# Mutations in a nanobody against a DUF4430 domain protein

The starting nanobody covers a surface made mostly of loops, together with parts of strands and a short helix, on a DUF4430 domain-containing protein from Burkholderia ubonensis. Every structure and binding outcome described here is computed rather than measured.

Target sequence: MTTVFDLLTADGMSPALNPQWQGSGASLFITAVGGVEANQGGNGYWWVYFVNGQMPDVACAVYTLQPGDSVAWDYKHYSSGLKQAVHPPLV

Starting nanobody (VHH): QVQLAESGGGLVQPGGSLRLSCSASGGDTLILIMGWYRQAPGKQRELVASILAVGKGITNYADSVKGRFTISRDNVEKRVYLEMNNLKPEDTAVYYCNAESFLREYWGQGTQVTVSS

Computed backbone of the complex, before any changes:
Amino acid sequence: MTTVFDLLTADGMSPALNPQWQGSGASLFITAVGGVEANQGGNGYWWVYFVNGQMPDVACAVYTLQPGDSVAWDYKHYSSGLKQAVHPPLV
Amino acid sequence: QVQLAESGGGLVQPGGSLRLSCSASGGDTLILIMGWYRQAPGKQRELVASILAVGKGITNYADSVKGRFTISRDNVEKRVYLEMNNLKPEDTAVYYCNAESFLREYWGQGTQVTVSS
């Protein structure tokens, strides 16, 4: 069974993607793709994935792909209903 | 479907302390952030504290509770705690656990905290 995580980390993928992550299974969280960090300095941007144009609500390590599924990754802003961290971005 | 369960509320004297707990269970949903809101009778619900459930546990607090309340999380168990110290009558409210995924927001049933002599 192949997951979205297996696809992202496959040997045939571009080395420039160089995905980084923390955790495992249902708690696996992608921390960087292409050197771009998730929520860098509290900026509210996160690495998310889409399967057939729809964004799942589960970790990529537990999404099992079916034949013909199309996967895309994007770096998207998320605004929380809970207040975001007040730390300013570092640079 | 994520279910949130709160515990730890009760009656306490001014200056006392309580510890609230909230656990998230059900499904494989990736929870990004958890926290606590409160609502006193006749008032609007307000954010008390929040903590990121992924990455570094960045926290946020309402000004009215800074220095008195501490939010923390259990990294393994999708669980958060609110340590409430030096409680005041104005902290009296129903406290609600809240959790967010990228797509959905979840609420607990609430636990009563009453600060009275």
């Amino acid at each position: 069974m192949t997951t979205v995580f297996d696809l992202l980390t496959a040997d045939g993928m571009s080395p420039a993607l160089n995905p980084q992550w923390q955790g495992s299974g249902a708690s696996l969280f992608i921390t960087a793709v292409g050197g771009v960090e998730a929520n860098q300095g509290g900026n509210g941007y996160w690495w998310v994935y889409f399967v057939n144009g729809q964004m799942p609500d589960v970790a990529c390590a537990v999404y099992t792909l079916q034949p013909g599924d199309s996967v895309a990754w994007d770096y998207k802003h998320y605004s929380s209903g809970l207040k975001q961290a007040v730390h300013p971005p570092l640079v | 479907q994520v279910q949130l369960a709160e515990s730890g509320g009760g009656l306490v004297q001014p200056g006392g302390s309580l510890r609230l707990s909230c656990s998230a269970s059900g499904g494989d949903t990736l929870i990004l952030i958890m926290g606590w809101y409160r609502q006193a009778p006749g008032k609007q619900r307000e954010l008390v504290a929040s903590i990121l459930a992924v990455g570094k546990g960045i926290t946020n607090y309402a000004d009215s509770v800074k220095g008195r309340f501490t939010i923390s999380r259990d990294n393994v168990e999708k669980r958060v705690y609110l340590e409430m110290n030096n409680l005041k009558p104005e902290d009296t409210a129903v406290y609600y656990c809240n959790a967010e995924s990228f797509l959905r927001e979840y609420w607990g049933q609430g636990t009563q905290v009453t600060v009275s002599s």

On the target, this surface includes aromatic F29, W46 and Y78, acidic D57 and helical L82. Numbering is sequential along each chain, not an antibody scheme. Each mutant is compared with its parent, the best design up to that point.

## 1. L32I and L52D

When L32I in CDR1 and L52D in CDR2 enter the binder, predicted affinity rises. L32 packs against target Y78; in a shifted pose, I32 also reaches F29 and W46. D52 keeps the leucine's contact with target W46 and adds a hydrogen bond to N39, although packing around target L82 thins. Either mutation could be responsible, and both pass into the new parent.

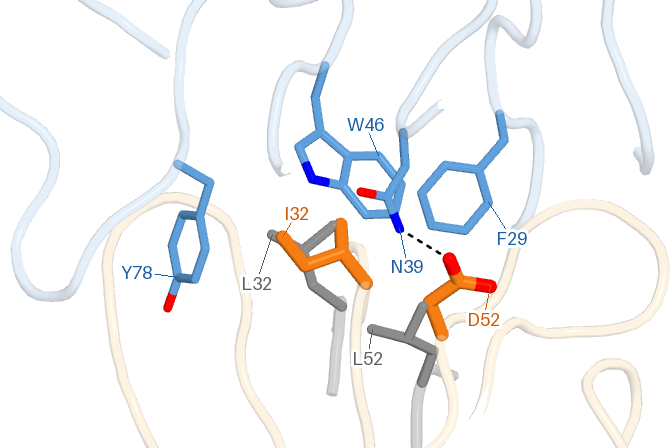
L32I and L52D near target F29, N39, W46 and Y78, with old side chains gray, new ones orange and target residues blue. Here and below, any dashes link polar atoms that lie close in one sampled model; the text follows the consensus of the predictions, so the two can differ.

## 2. I31T

What I31T does to predicted binding is weaken it greatly. In CDR1, I31 only grazes target F29, yet the mutant has no reliable pose. So marginal a contact does not explain the loss.

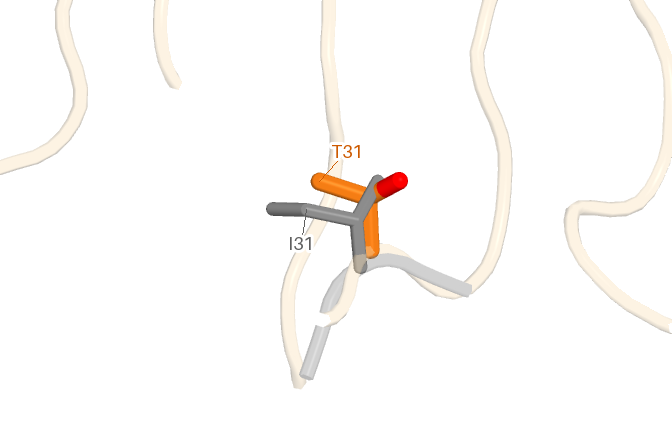
I31T, with the mutant laid onto the parent's pose.

## 3. S101K

The binder is altered by S101K in CDR3, and its modelled grip loosens sharply. S101 hydrogen-bonds to target D57 and, through its backbone, to Y78. Lysine could in principle pair with D57, but no dependable complex emerges, suggesting that a short hydroxyl suits this site better.

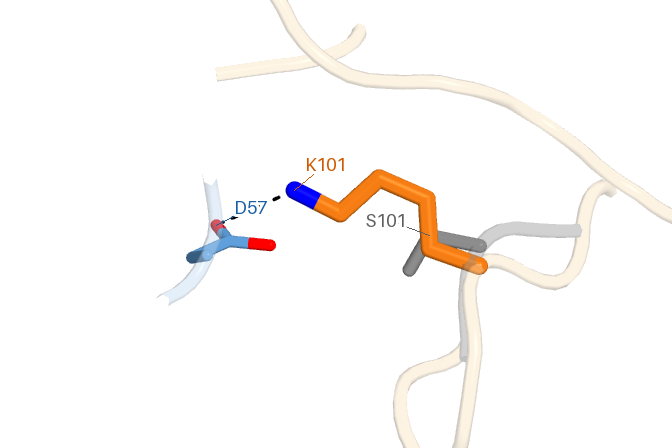
S101K beside target D57.

## 4. F102L

With F102L in CDR3, predicted affinity falls. F102 lies against target W46, V48, M55 and Y78. Leucine loses M55 and probably fills this hydrophobic patch less completely than the ring.

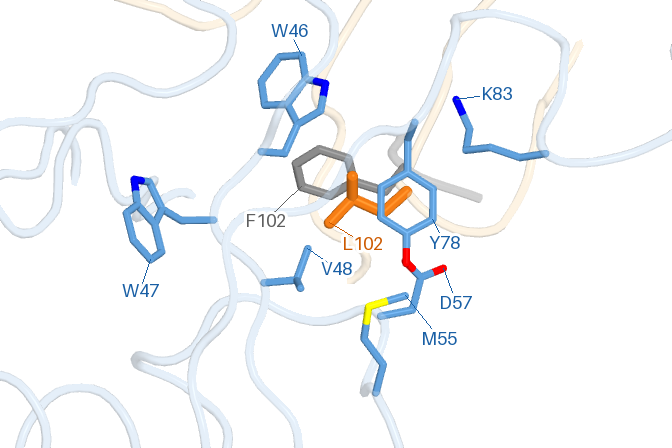
F102L among target W46, V48, M55 and Y78.

## 5. S101D

The computed effect of S101D is to weaken binding. The serine's bonds to target D57 and Y78 give way to a backbone hydrogen bond with K83, and binder L30 loses its backbone bond to D57. Repulsion between the aspartates may contribute. A new salt bridge from binder E100 to target K83 does not compensate.

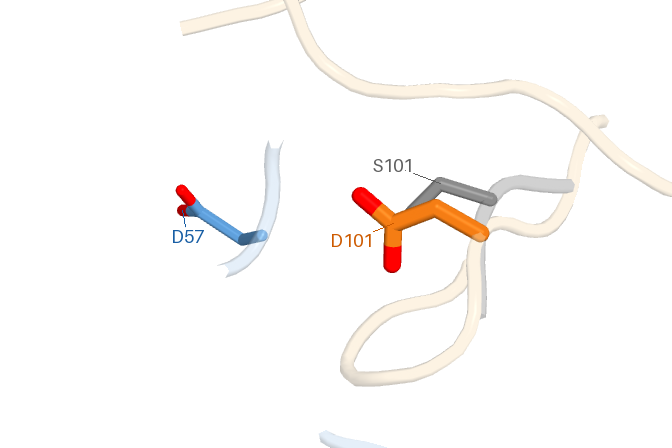
S101D beside target D57.

## 6. L30K and L103G

The binder receives L30K in CDR1 and L103G in CDR3, and its predicted hold becomes far weaker. L30 rests on target S27, F29, V58 and A59, and L103 on M55 and D57. The mutant cannot be placed with confidence. Losing either leucine's hydrophobic packing could account for this.

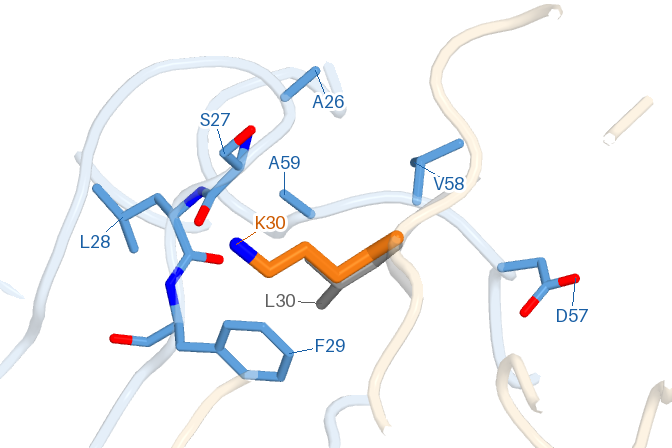
L30K laid onto the parent's pose, near target S27, F29, D57, V58 and A59.

## 7. L30F and F102I

When L30F and F102I are introduced together, expected affinity drops steeply. Neither the packing of L30 near target V58 nor that of F102 near W46 can be followed in the mutant, whose pose is uncertain. Both positions stay hydrophobic, so shape probably matters, but their effects cannot be separated.

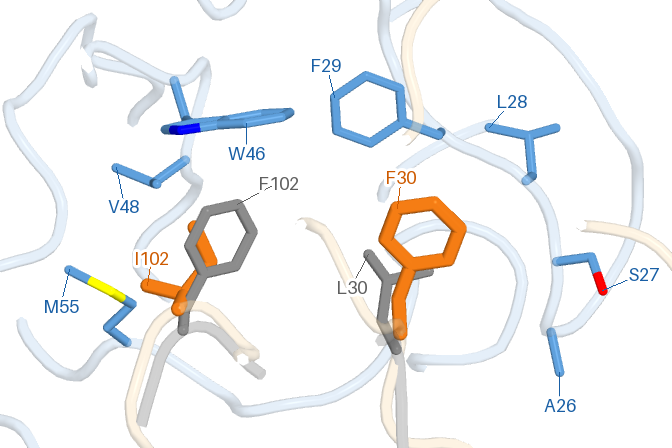
L30F and F102I near target S27, F29, W46, V48 and M55.

## 8. S101A

What S101A does to modelled binding is weaken it. Alanine loses the hydrogen bonds to target D57 and Y78 and merely brushes Y78 and K83. Because only the hydroxyl is removed, small size alone appears insufficient.

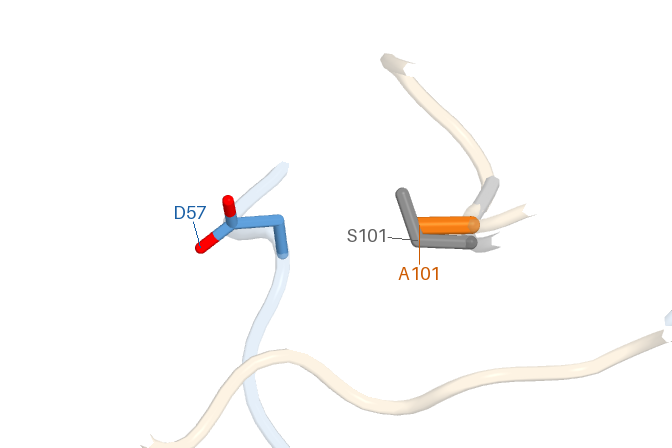
S101A beside target D57.

## 9. A53Y

The binder is altered by A53Y in CDR2, and its predicted grip tightens. A53 packs on target F29 and makes a backbone hydrogen bond to Q22, whereas Y53 has no lasting target contact. The pose shifts: binder I33 and S50 regain target L82, and framework Y37 bonds to the G81 backbone, while CDR1 loses packing on F29. The benefit seems indirect, and this mutant becomes the parent.

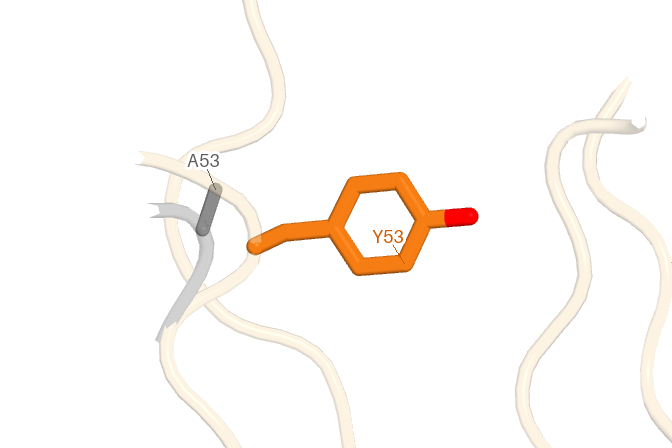
A53Y, with the earlier binder laid onto the new pose.

## 10. S101V

With S101V in the binder, computed affinity falls markedly. Valine is branched and has no hydroxyl to replace the serine's hydrogen bond to target D57. Either feature may explain why no credible pose is found.

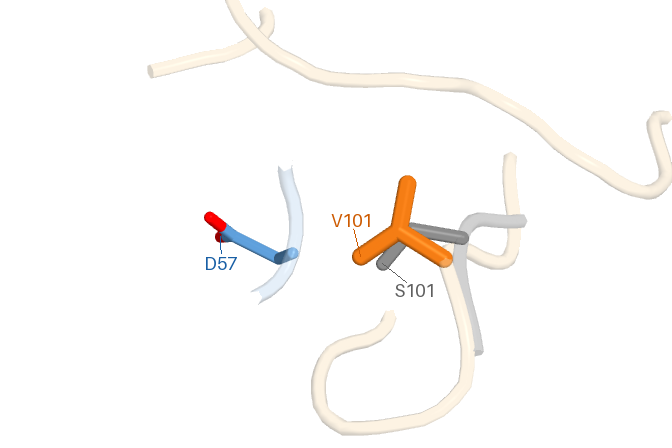
S101V beside target D57.

## 11. R104S

The predicted effect of R104S in CDR3 is to strengthen binding. R104 hardly reaches target D57, despite their opposite charges. S104 hydrogen-bonds to it, as the backbone of binder L103 now does too. The shorter side chain may let the loop settle against the aspartate. This mutant becomes the parent.

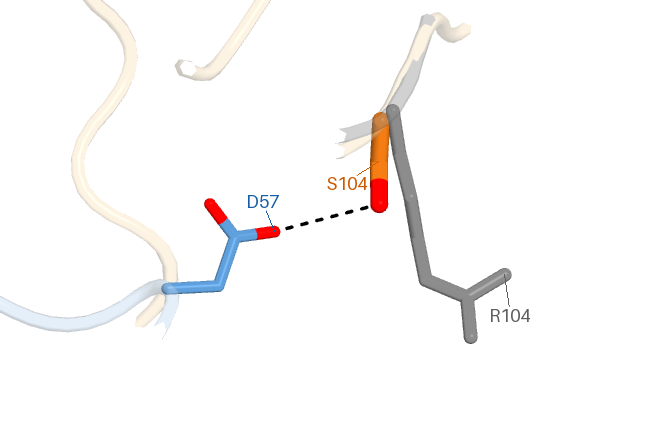
R104S beside target D57.

## 12. V54P

The binder takes on V54P in CDR2, and its modelled grip loosens. Proline packs on target F29 and W46 as valine does, but the pose moves. Binder K56 loses its salt bridge to target E37, and binder S50 its hydrogen bond to the L82 backbone. Proline's constrained backbone may reshape the loop.

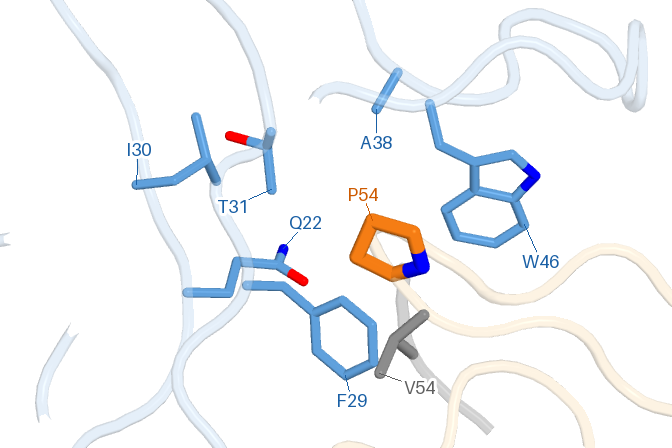
V54P near target Q22, F29 and W46.

## 13. F102N

When F102N is put into the binder, predicted affinity plunges. Asparagine keeps target M55 and gains a backbone hydrogen bond to D57, but gives up W46, V48 and Y78. The pose shifts, and binder I32 and I33 also lose packing. A small polar amide seems a poor match for this hydrophobic patch.

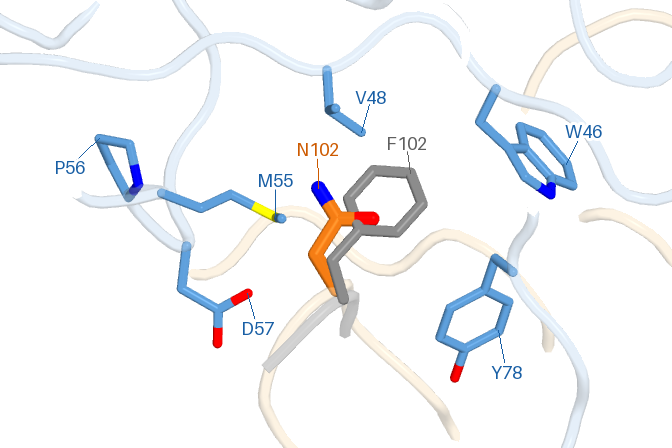
F102N near target W46, V48, M55, D57 and Y78.

## 14. S101K

What S101K does to computed binding in the present parent is weaken it severely. The serine bonds to target D57 and Y78, whereas lysine again yields no trustworthy pose. The intervening mutations do not make it acceptable.

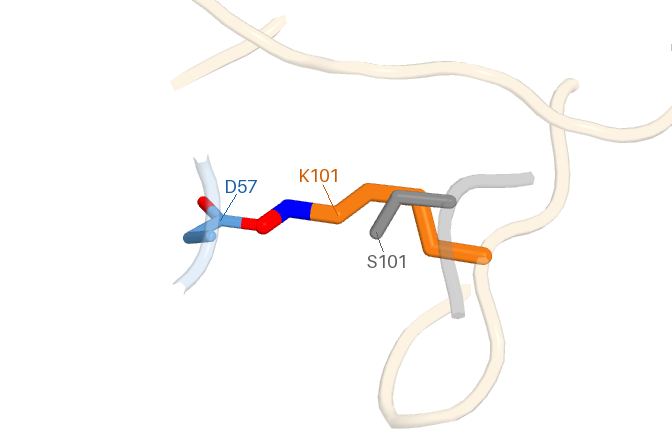
S101K beside target D57.

## 15. F102I

The binder is altered by F102I alone, and its expected grip loosens greatly. Isoleucine retains target V48, M55 and Y78 but loses W46. Like leucine, it covers only part of the patch that the flat ring spans. This mutation may therefore have been enough to cause the loss in mutant 7.

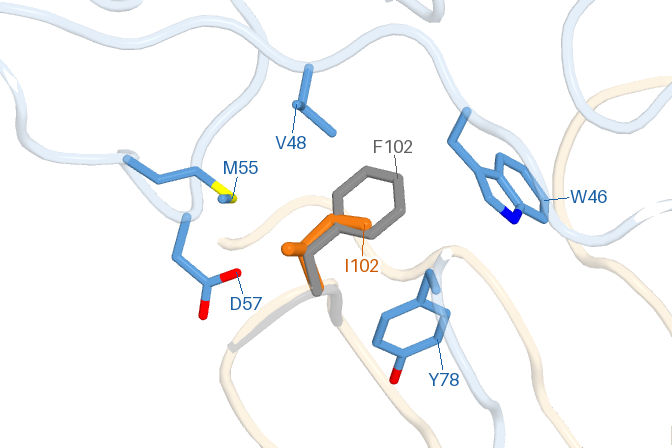
F102I among target W46, V48, M55 and Y78.

## 16. D28V and D52M

With D28V in CDR1 and D52M in CDR2, predicted affinity falls a long way. D28 only skims the target, while V28 packs on V58. M52 rests on target W46 but forfeits the aspartate's hydrogen bond to N39 and salt bridge to K83. The pose shifts, and the framework loses contacts with target G81 and L82. Losing D52 is a plausible cause, though it is not tested alone.

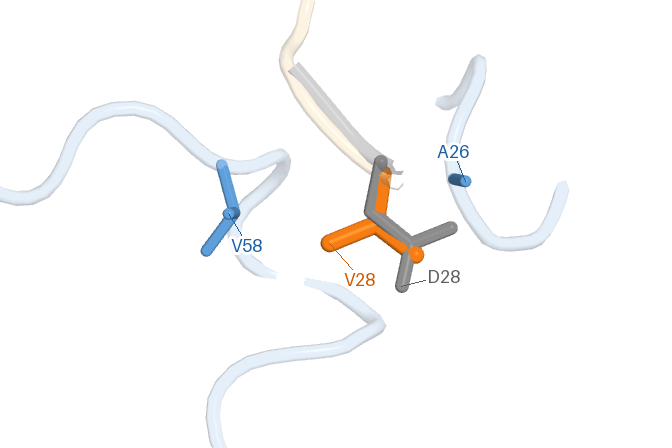
D28V near target A26 and V58.

## 17. S101Y

The modelled effect of S101Y is to weaken binding substantially. Tyrosine packs on target D57 and hydrogen-bonds to the P56 backbone, replacing the serine's bonds to D57 and Y78. Binder E100 also loses its bond to target S80 and its packing on L82. The bulky ring probably displaces the loop.

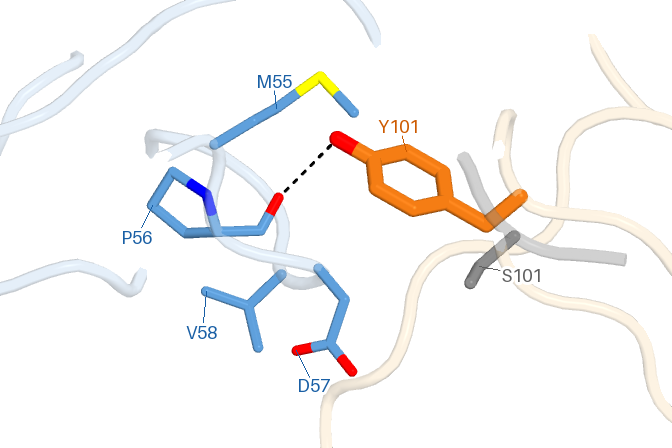
S101Y near target M55, P56, D57 and V58.

## What the predictions favor

The best design carries L32I, L52D, A53Y and R104S. It is predicted to bind far better than the starting nanobody, with moderate confidence in the interface.

Final nanobody: QVQLAESGGGLVQPGGSLRLSCSASGGDTLIIIMGWYRQAPGKQRELVASIDYVGKGITNYADSVKGRFTISRDNVEKRVYLEMNNLKPEDTAVYYCNAESFLSEYWGQGTQVTVSS

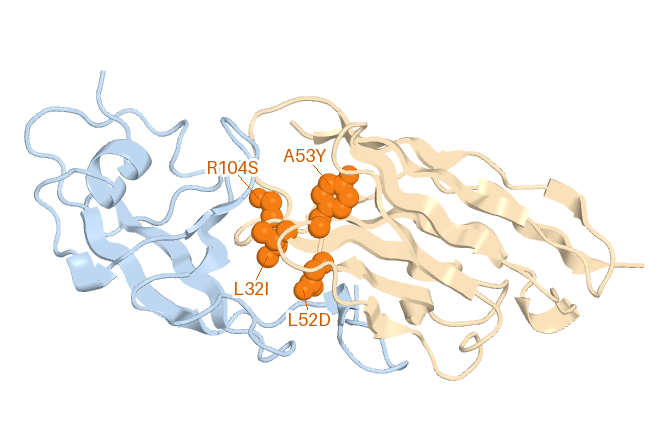
The final complex, with the target pale blue, the binder pale orange and the mutated side chains as orange spheres.

The predictions favor a CDR3 with phenylalanine at 102, spanning target W46, V48, M55 and Y78, and serines at 101 and 104, hydrogen-bonding to target D57. Binder E100, never mutated, bonds to target Y78 and S80 and to the helix backbone. Binder I33, Y37, L47, S50 and N98 surround target L82.

In CDR2, the models support valine at 54 against target F29 and W46, and tyrosine at 53, apparently for its effect on the pose. Binder D52 suits target N39 and K83, and binder L30, I32 and L103 supply hydrophobic packing, but these positions are only changed in pairs. Binder I31 is worth keeping, although its contacts do not show why.

The predictions argue against proline at 54, aliphatic or small polar residues at 102, and every replacement tried at 101, especially branched or large ones. Around target D57, they prefer short hydroxyl side chains to long, positively charged ones.